# Minibinder variants against a bacterial YceI-like protein

## The target and its site

The target was a bacterial lipid/polyisoprenoid-binding YceI-like domain-containing protein, and the sequence used may represent one domain of it.

Target sequence: MAKWNIDPDHSVAGFSIRHLMITNIRGTLTGITGTILFDPDDIANSSVEATLPVAGISTGNKKREEHLMTADFFEAERFPTITFRSTKVEKIGSNRGKIAGDLTMHGVTRPVIMETEYFGPLKGPAELGGETTLGFAASLRINREDYGIMWNVPFDKANLMVGREVDITLDIEADLAE

The site combined an exposed face of the target's strands with neighbouring loops. The binder was a 70-residue minibinder with three helices.

Starting design: MLEAAQAWVARFSPRRQRQFLLRHFQRFLAETQAHLASPGPSPEERERNRRHIAFSRLLVEEFQKALAAQ

Modelled complex:
Amino acid sequence: MAKWNIDPDHSVAGFSIRHLMITNIRGTLTGITGTILFDPDDIANSSVEATLPVAGISTGNKKREEHLMTADFFEAERFPTITFRSTKVEKIGSNRGKIAGDLTMHGVTRPVIMETEYFGPLKGPAELGGETTLGFAASLRINREDYGIMWNVPFDKANLMVGREVDITLDIEADLAE
Amino acid sequence: MLEAAQAWVARFSPRRQRQFLLRHFQRFLAETQAHLASPGPSPEERERNRRHIAFSRLLVEEFQKALAAQ
């Protein structure tokens, strides 16, 4: 079992939330750091700790990004990071697993489960220096209201403008720490 | 160079793995091109970067061909 450091320059979380009048609101979160203890022979022995800075959010709209930092959403001055700590990893197929863990966002911790597919460890071609890389793709869906992120705008008498469910994708690269 | 890239790409057959590796080398190529364009690299670094760019292009092309055939 080896230790891997998440590469913040090559890792990204994507999020998508339904907006009633337009296409989904989308954004990314960069600057993800953390460590992965990875056992390729028995992935159930593996674990993940990750930290995501709220300041790393990008939506392509500066006003929206500023609003997301306020007490209506992330309250970034009080809760500047989103964290994840795995509690259980299960193998569910070739190069596939389920990761259960504690997601902390806006000061609230909830258990989540994500399905992941991993790639590697893989030694790159000698012509490019031969670096060893580990990659993960994962997804999950959360309800932002479970984390106390309640802000919304009425659309009409029966409907709200912004959806509660947030679809999250993760594309993670990690380097061997040794 | 072409033969080495073809041999390396041939090691991988699952579509998802090929897609992951394609994205990885596309990113590496873009970063190496940007570094080569910056004012910092020494002449030796520039030559290494040119070789890395050339090989990475071949890898990208070969993965694209392999994916298109699937």

All structures here were computed rather than measured, and every statement about binding is a prediction drawn from a modelled interface.

On the target, the strands contributed Glu117, Phe119, Thr133, Gly135 and Glu173. One loop presented Leu122, Lys123, Gly124, Pro125, Glu127, Leu128 and Glu131, and another supplied His10. In the starting design, binder helix 2 reached the strands and both loops, while helices 1 and 3 met the loop containing target Pro125.

Each variant was made from, and compared with, the current lead, meaning the best design up to that point. The starting design held that role first.

## The strand face and the adjoining loop

The H24K mutant was predicted to bind the target more avidly than the current lead. Binder His24, in helix 2, had rested against target Glu173 and formed a hydrogen bond with it. Lys24 made a salt bridge to that glutamate and also reached target Thr133, packing against it and donating a hydrogen bond. Lysine is longer, more flexible and more reliably charged than histidine, which probably suited a spot where a carboxylate and a hydroxyl lay close together. The edit was carried forward.

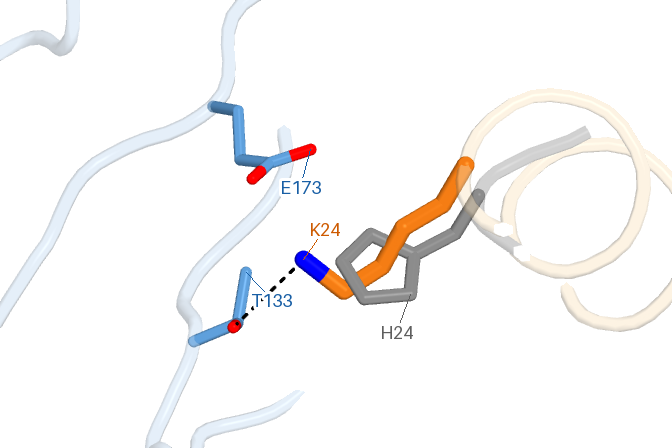
H24K is shown beside target Thr133 and Glu173, with the old side chain in gray, the new one in orange and the target's residues in blue. Only one of the repeated predictions is pictured each time, with dashes for its possible hydrogen bonds; only those that persist from model to model count as bonds in the text.

Taken alone, W8Y gave a variant expected to bind more tightly than the current lead. Binder Trp8, in helix 1, had lain across target Leu122, Gly124 and Pro125. Tyr8 stayed on Gly124 and Pro125, gave up Leu122 and added a hydrogen bond to the backbone of target Lys123. Nearby, binder Phe20 gained contact with target Leu122, and binder Gln17 moved onto that leucine from target Phe119. Tyrosine seemed to fit because it kept a flat ring against the loop while offering a polar link to the main chain, and its smaller size may have let its neighbours close in. W8Y joined H24K in the current lead.

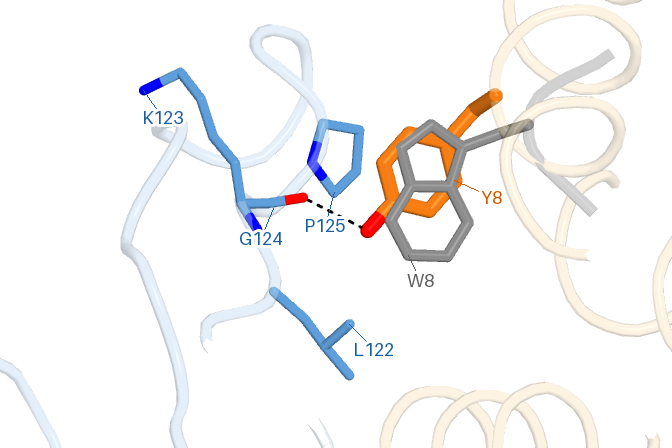
W8Y is shown with target Leu122, Lys123, Gly124 and Pro125.

Carrying Y8N, the design was computed to be a far weaker binder than the current lead. Binder Tyr8 had tied helix 1 to the backbone of target Lys123 and covered Gly124 and Pro125. With asparagine there, the binder could not be placed reliably on the target, so no new contacts could be described. Asparagine can form hydrogen bonds, but it presumably lacked the reach and broad surface of an aromatic ring. Tyr8 stayed.

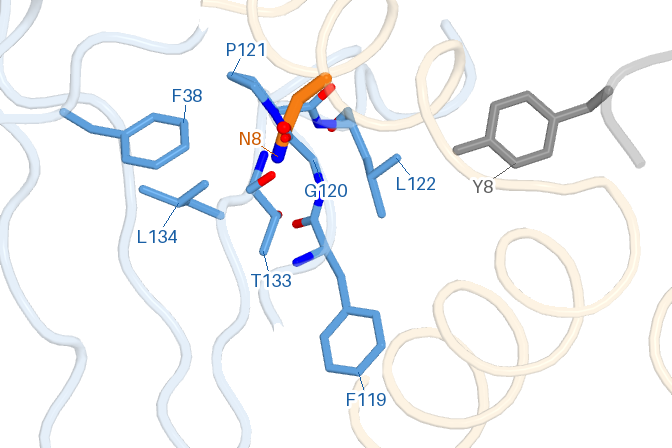
The Y8N variant is laid onto the earlier design's pose, with target residues including Phe119, Pro121, Leu122 and Thr133.

## The flanks of the interface

The R16Y mutant was expected to bind less avidly than the current lead. Binder Arg16, near the start of helix 2, had lain against target Glu117 and Phe119 and formed a salt bridge with the glutamate. Tyr16 kept the contact with Phe119 and touched target Asn95, but no longer engaged Glu117. The new contact apparently did not make up for the lost charge pair, and the edit was dropped.

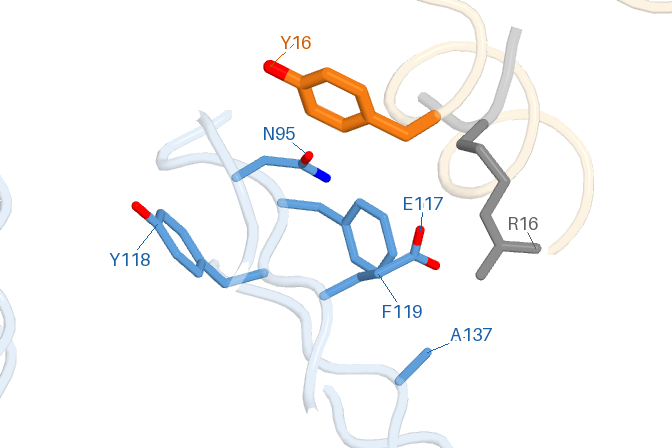
R16Y is shown with target Asn95, Glu117, Tyr118, Phe119 and Ala137.

On its own, L59A was predicted to leave binding much less tight than in the current lead. Binder Leu59, in helix 3, had only grazed target Pro125 and Leu128. Ala59 made no lasting contact with the target, and binder Lys24 lost its hydrogen bond to target Thr133. The leucine's faint direct contacts did not explain so large a drop. It may have supported the packing of the binder's own helices, in which case trimming it could have shifted side chains elsewhere on the binding face. Leu59 was retained.

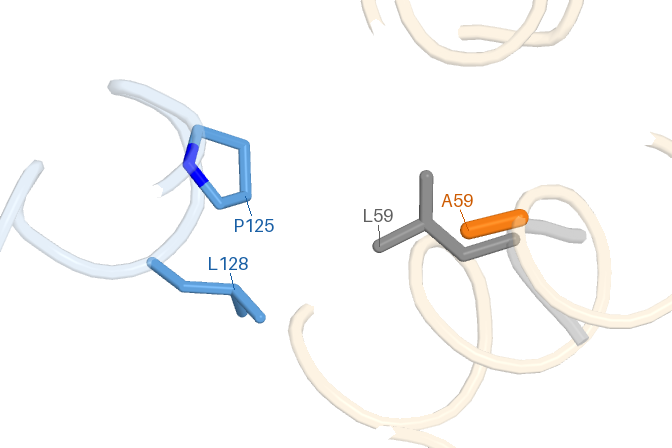
L59A is shown near target Pro125 and Leu128.

With Y8Q, the design was modelled as a much weaker binder than the current lead. The edit removed the helix 1 tyrosine that had covered target Gly124 and Pro125 and bonded to the Lys123 backbone, and no trustworthy arrangement of the complex emerged. Glutamine reaches farther than asparagine, yet both fared badly, whereas tryptophan and tyrosine had both settled on the loop. This suggested that binder position 8 depended on a ring and that hydrogen-bonding ability alone was insufficient. The edit was not kept.

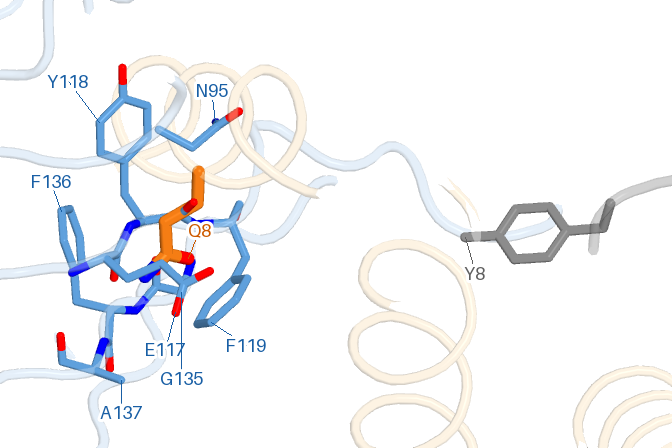
The Y8Q variant is laid onto the earlier design's pose, with target residues including Asn95, Glu117, Phe119 and Gly135.

## Helix 2 against target Phe119 and Leu122

The F20Y mutant was predicted to bind less avidly than the current lead. Binder Phe20, in helix 2, had nestled among target Phe119, Leu122, Thr133, Gly135 and Glu173. Tyr20 held on to Phe119, Leu122 and Gly135 but lost Thr133 and Glu173, and binder Lys24 lost both its packing and its hydrogen bond with Thr133. A glycine in a strand leaves a shallow hollow that a ring can occupy. The added hydroxyl probably did not fit at the edge of this one, disturbing the ring and the neighbouring lysine. Phe20 stayed.

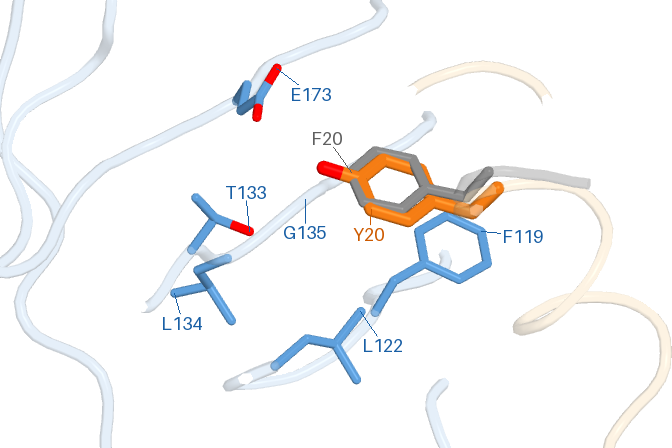
F20Y is shown with target Phe119, Leu122, Thr133, Leu134, Gly135 and Glu173.

As a single edit, Q17T was expected to give tighter binding than the current lead. Binder Gln17, in helix 2, had touched target Leu122, and Thr17 did the same, so the contacts did not account for the gain. One possibility was that the shorter, branched threonine offered the leucine a nonpolar surface with less side-chain motion to give up. The edit was carried forward, and the current lead became W8Y/Q17T/H24K.

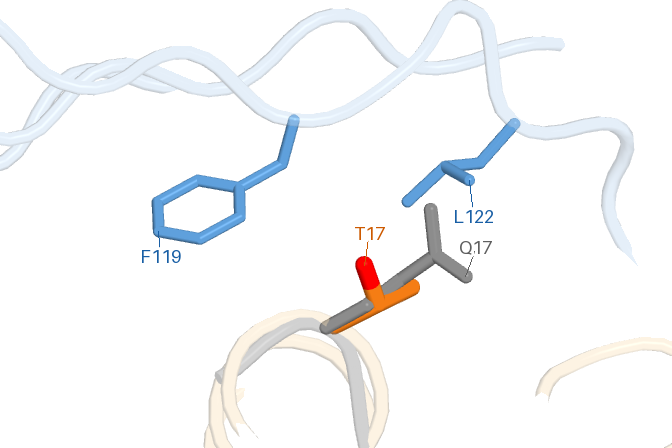
Q17T is shown beside target Phe119 and Leu122.

Carrying F20Y, this time alongside Thr17, the design was computed to be a weaker binder than the current lead. As before, binder Tyr20 kept the phenylalanine's contacts with target Phe119, Leu122 and Gly135 but not those with Thr133 and Glu173, and binder Lys24 came away from Thr133. Binder Thr17 also lost touch with target Leu122. A similar result in both backgrounds strengthened the inference that this spot suited a ring without a polar tip. The edit was again left out.

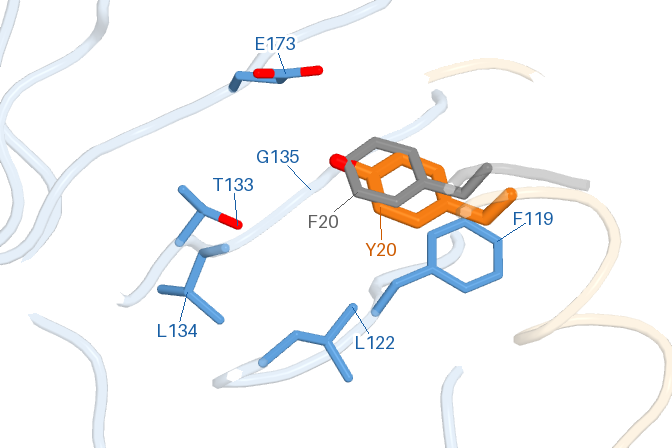
F20Y is shown among target Phe119, Leu122, Thr133, Gly135 and Glu173.

## Helix 3 and the rim of the site

The F55N mutant was predicted to bind far less avidly than the current lead. Binder Phe55, in helix 3, had spread over target Pro125, Glu127 and Leu128, whereas Asn55 reached only Glu127. Proline and leucine offer nonpolar surfaces that a phenyl ring can cover and a small amide cannot, and losing that cover was the likely cause of the drop. Phe55 was retained.

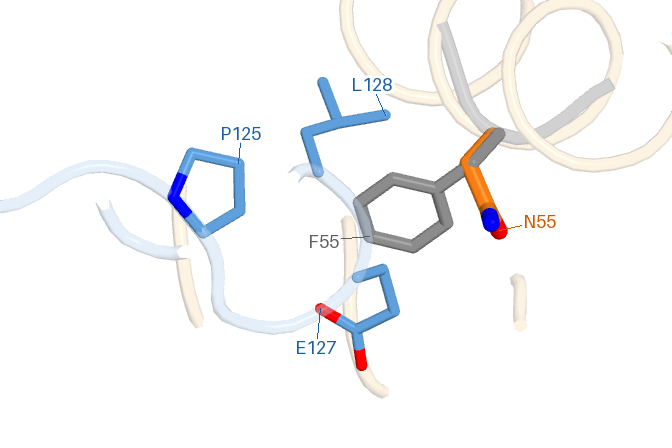
F55N is shown with target Pro125, Glu127 and Leu128.

Taken alone, E47D gave a variant expected to bind about as tightly as the current lead. Neither Glu47 nor Asp47, in binder helix 3, made a persistent contact with the target. Shortening a side chain away from the site while keeping its charge apparently mattered little, and the current lead was unchanged.

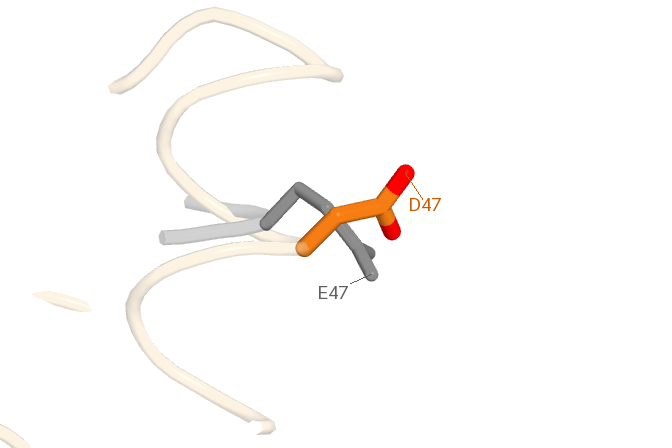
E47D is shown with no target residue close enough to be drawn.

With P14G, the design was modelled as much the same a binder as the current lead. Position 14 sat in the binder loop before helix 2, and neither proline nor glycine engaged the target steadily from there. Glycine allows the backbone much more freedom than proline, but the interface seemed insensitive to that difference. The edit was not carried forward.

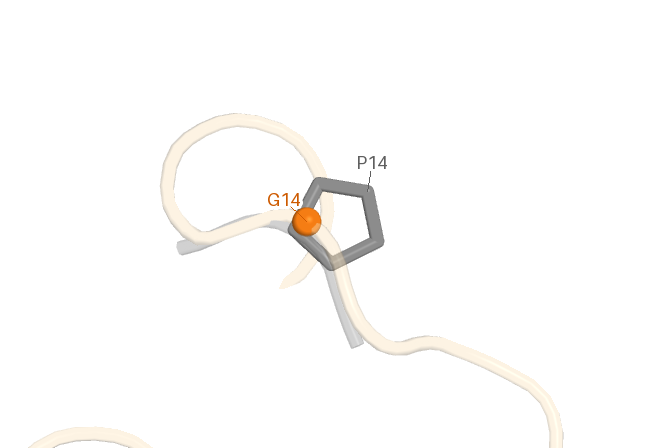
P14G is shown without target residues, none being near enough to draw.

The S56F mutant was expected to bind much less avidly than the current lead. Binder Ser56, in helix 3, had only brushed target Leu128. Phe56 packed against that leucine, but binder Phe25 and Phe28, both in helix 2, lost their contacts with it. The new ring probably crowded a space that was already well filled and displaced better-positioned side chains. Ser56 stayed.

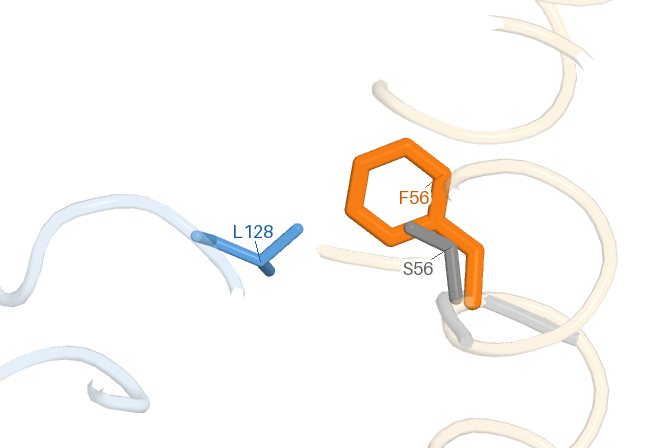
S56F is shown next to target Leu128.

By itself, R16I was predicted to give looser binding than the current lead. In binder helix 2, Ile16 preserved the arginine's contact with target Phe119 but lost both the packing and the salt bridge with target Glu117. Tyrosine had behaved similarly. Together, the two variants suggested that covering Phe119 was only part of the job, and that arginine suited the position because it could also pair with the acid. Arg16 was retained.

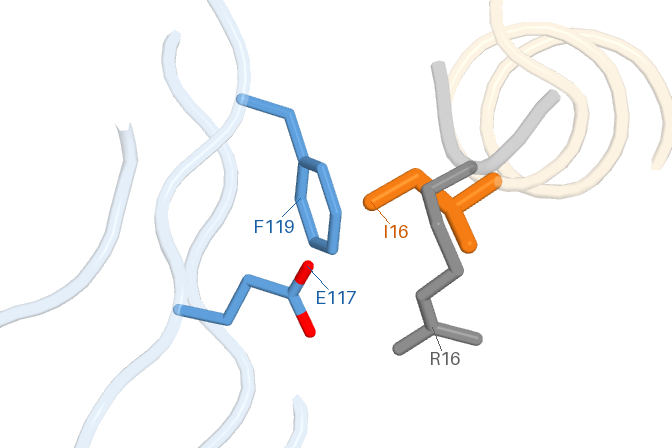
R16I is shown with target Glu117 and Phe119.

Carrying S56A, the design was computed to be about as strong a binder as the current lead. The faint contact between binder Ser56 and target Leu128 disappeared, and Ala56 had no steady partner on the target. Set beside S56F, this implied that the helix 3 position needed a small side chain and gained little from the serine hydroxyl. The current lead kept Ser56.

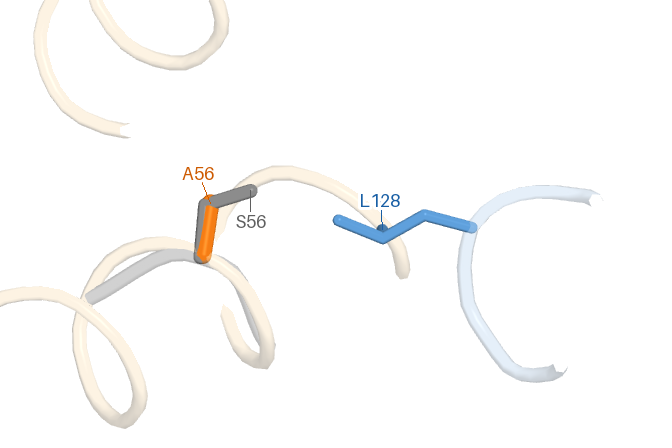
S56A is shown next to target Leu128.

The E31R mutant was predicted to bind the target much as the current lead did. Binder Glu31, in helix 2, had formed a hydrogen bond with target His10, while Arg31 instead lay against target Asp9 and made a salt bridge to it. Binder Arg23 and Arg27 also gained salt bridges to target Asp171. However, binder Phe20 lost contact with target Thr133 and Glu173, and binder Lys24 no longer packed against Thr133. The new charge pairs at the rim may have been offset by looser packing at the centre. The edit was not adopted.

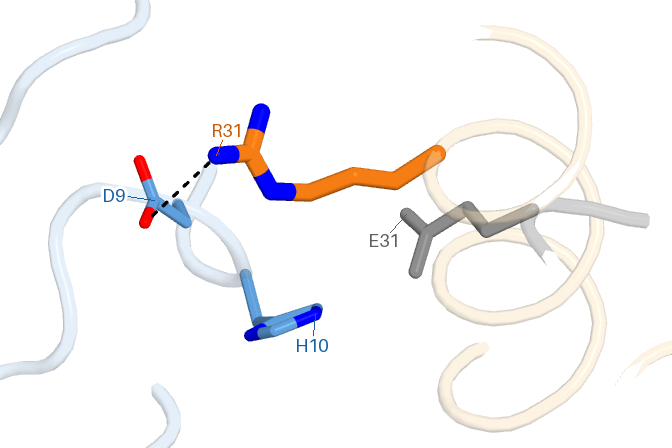
E31R is shown with target Asp9 and His10.

## The interface as a whole

The best design overall was W8Y/Q17T/H24K. It was predicted to bind far better than the starting design, and its interface was modelled with confidence.

Final design: MLEAAQAYVARFSPRRTRQFLLRKFQRFLAETQAHLASPGPSPEERERNRRHIAFSRLLVEEFQKALAAQ

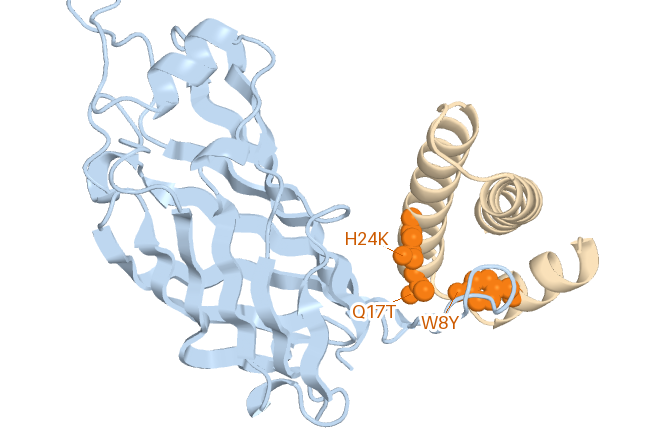
The whole final complex is shown with the target in pale blue, the binder in pale orange and the side chains changed by W8Y/Q17T/H24K as orange spheres.

Along the target loop from Leu122 to Leu128, the predictions favored aromatic and nonpolar cover. Tyrosine did best at binder position 8, where it lay on target Gly124 and Pro125 and bonded to the Lys123 backbone. Phenylalanine at binder position 55 covered target Pro125 and Leu128, and threonine was preferred to glutamine at position 17. Binder Phe12 and Leu21 also met target Leu122, and binder Phe25, Phe28 and His52 gathered around target Leu128, although none of these was varied.

On the strands, the predictions favored a plain phenyl ring at binder position 20, flanked by long, positively charged side chains: Arg16 for target Glu117, and Lys24 for target Glu173 and Thr133. In helix 3, they favored keeping leucine at position 59 and a small residue, serine or alanine, at position 56. Binder positions 14, 31 and 47 each tolerated the one edit tried, without clear benefit.

The changes to avoid, by the same predictions, were polar amides in place of the rings at binder positions 8 and 55, uncharged replacements at 16, a hydroxyl on the ring at 20, bulk at 56 and truncation at 59.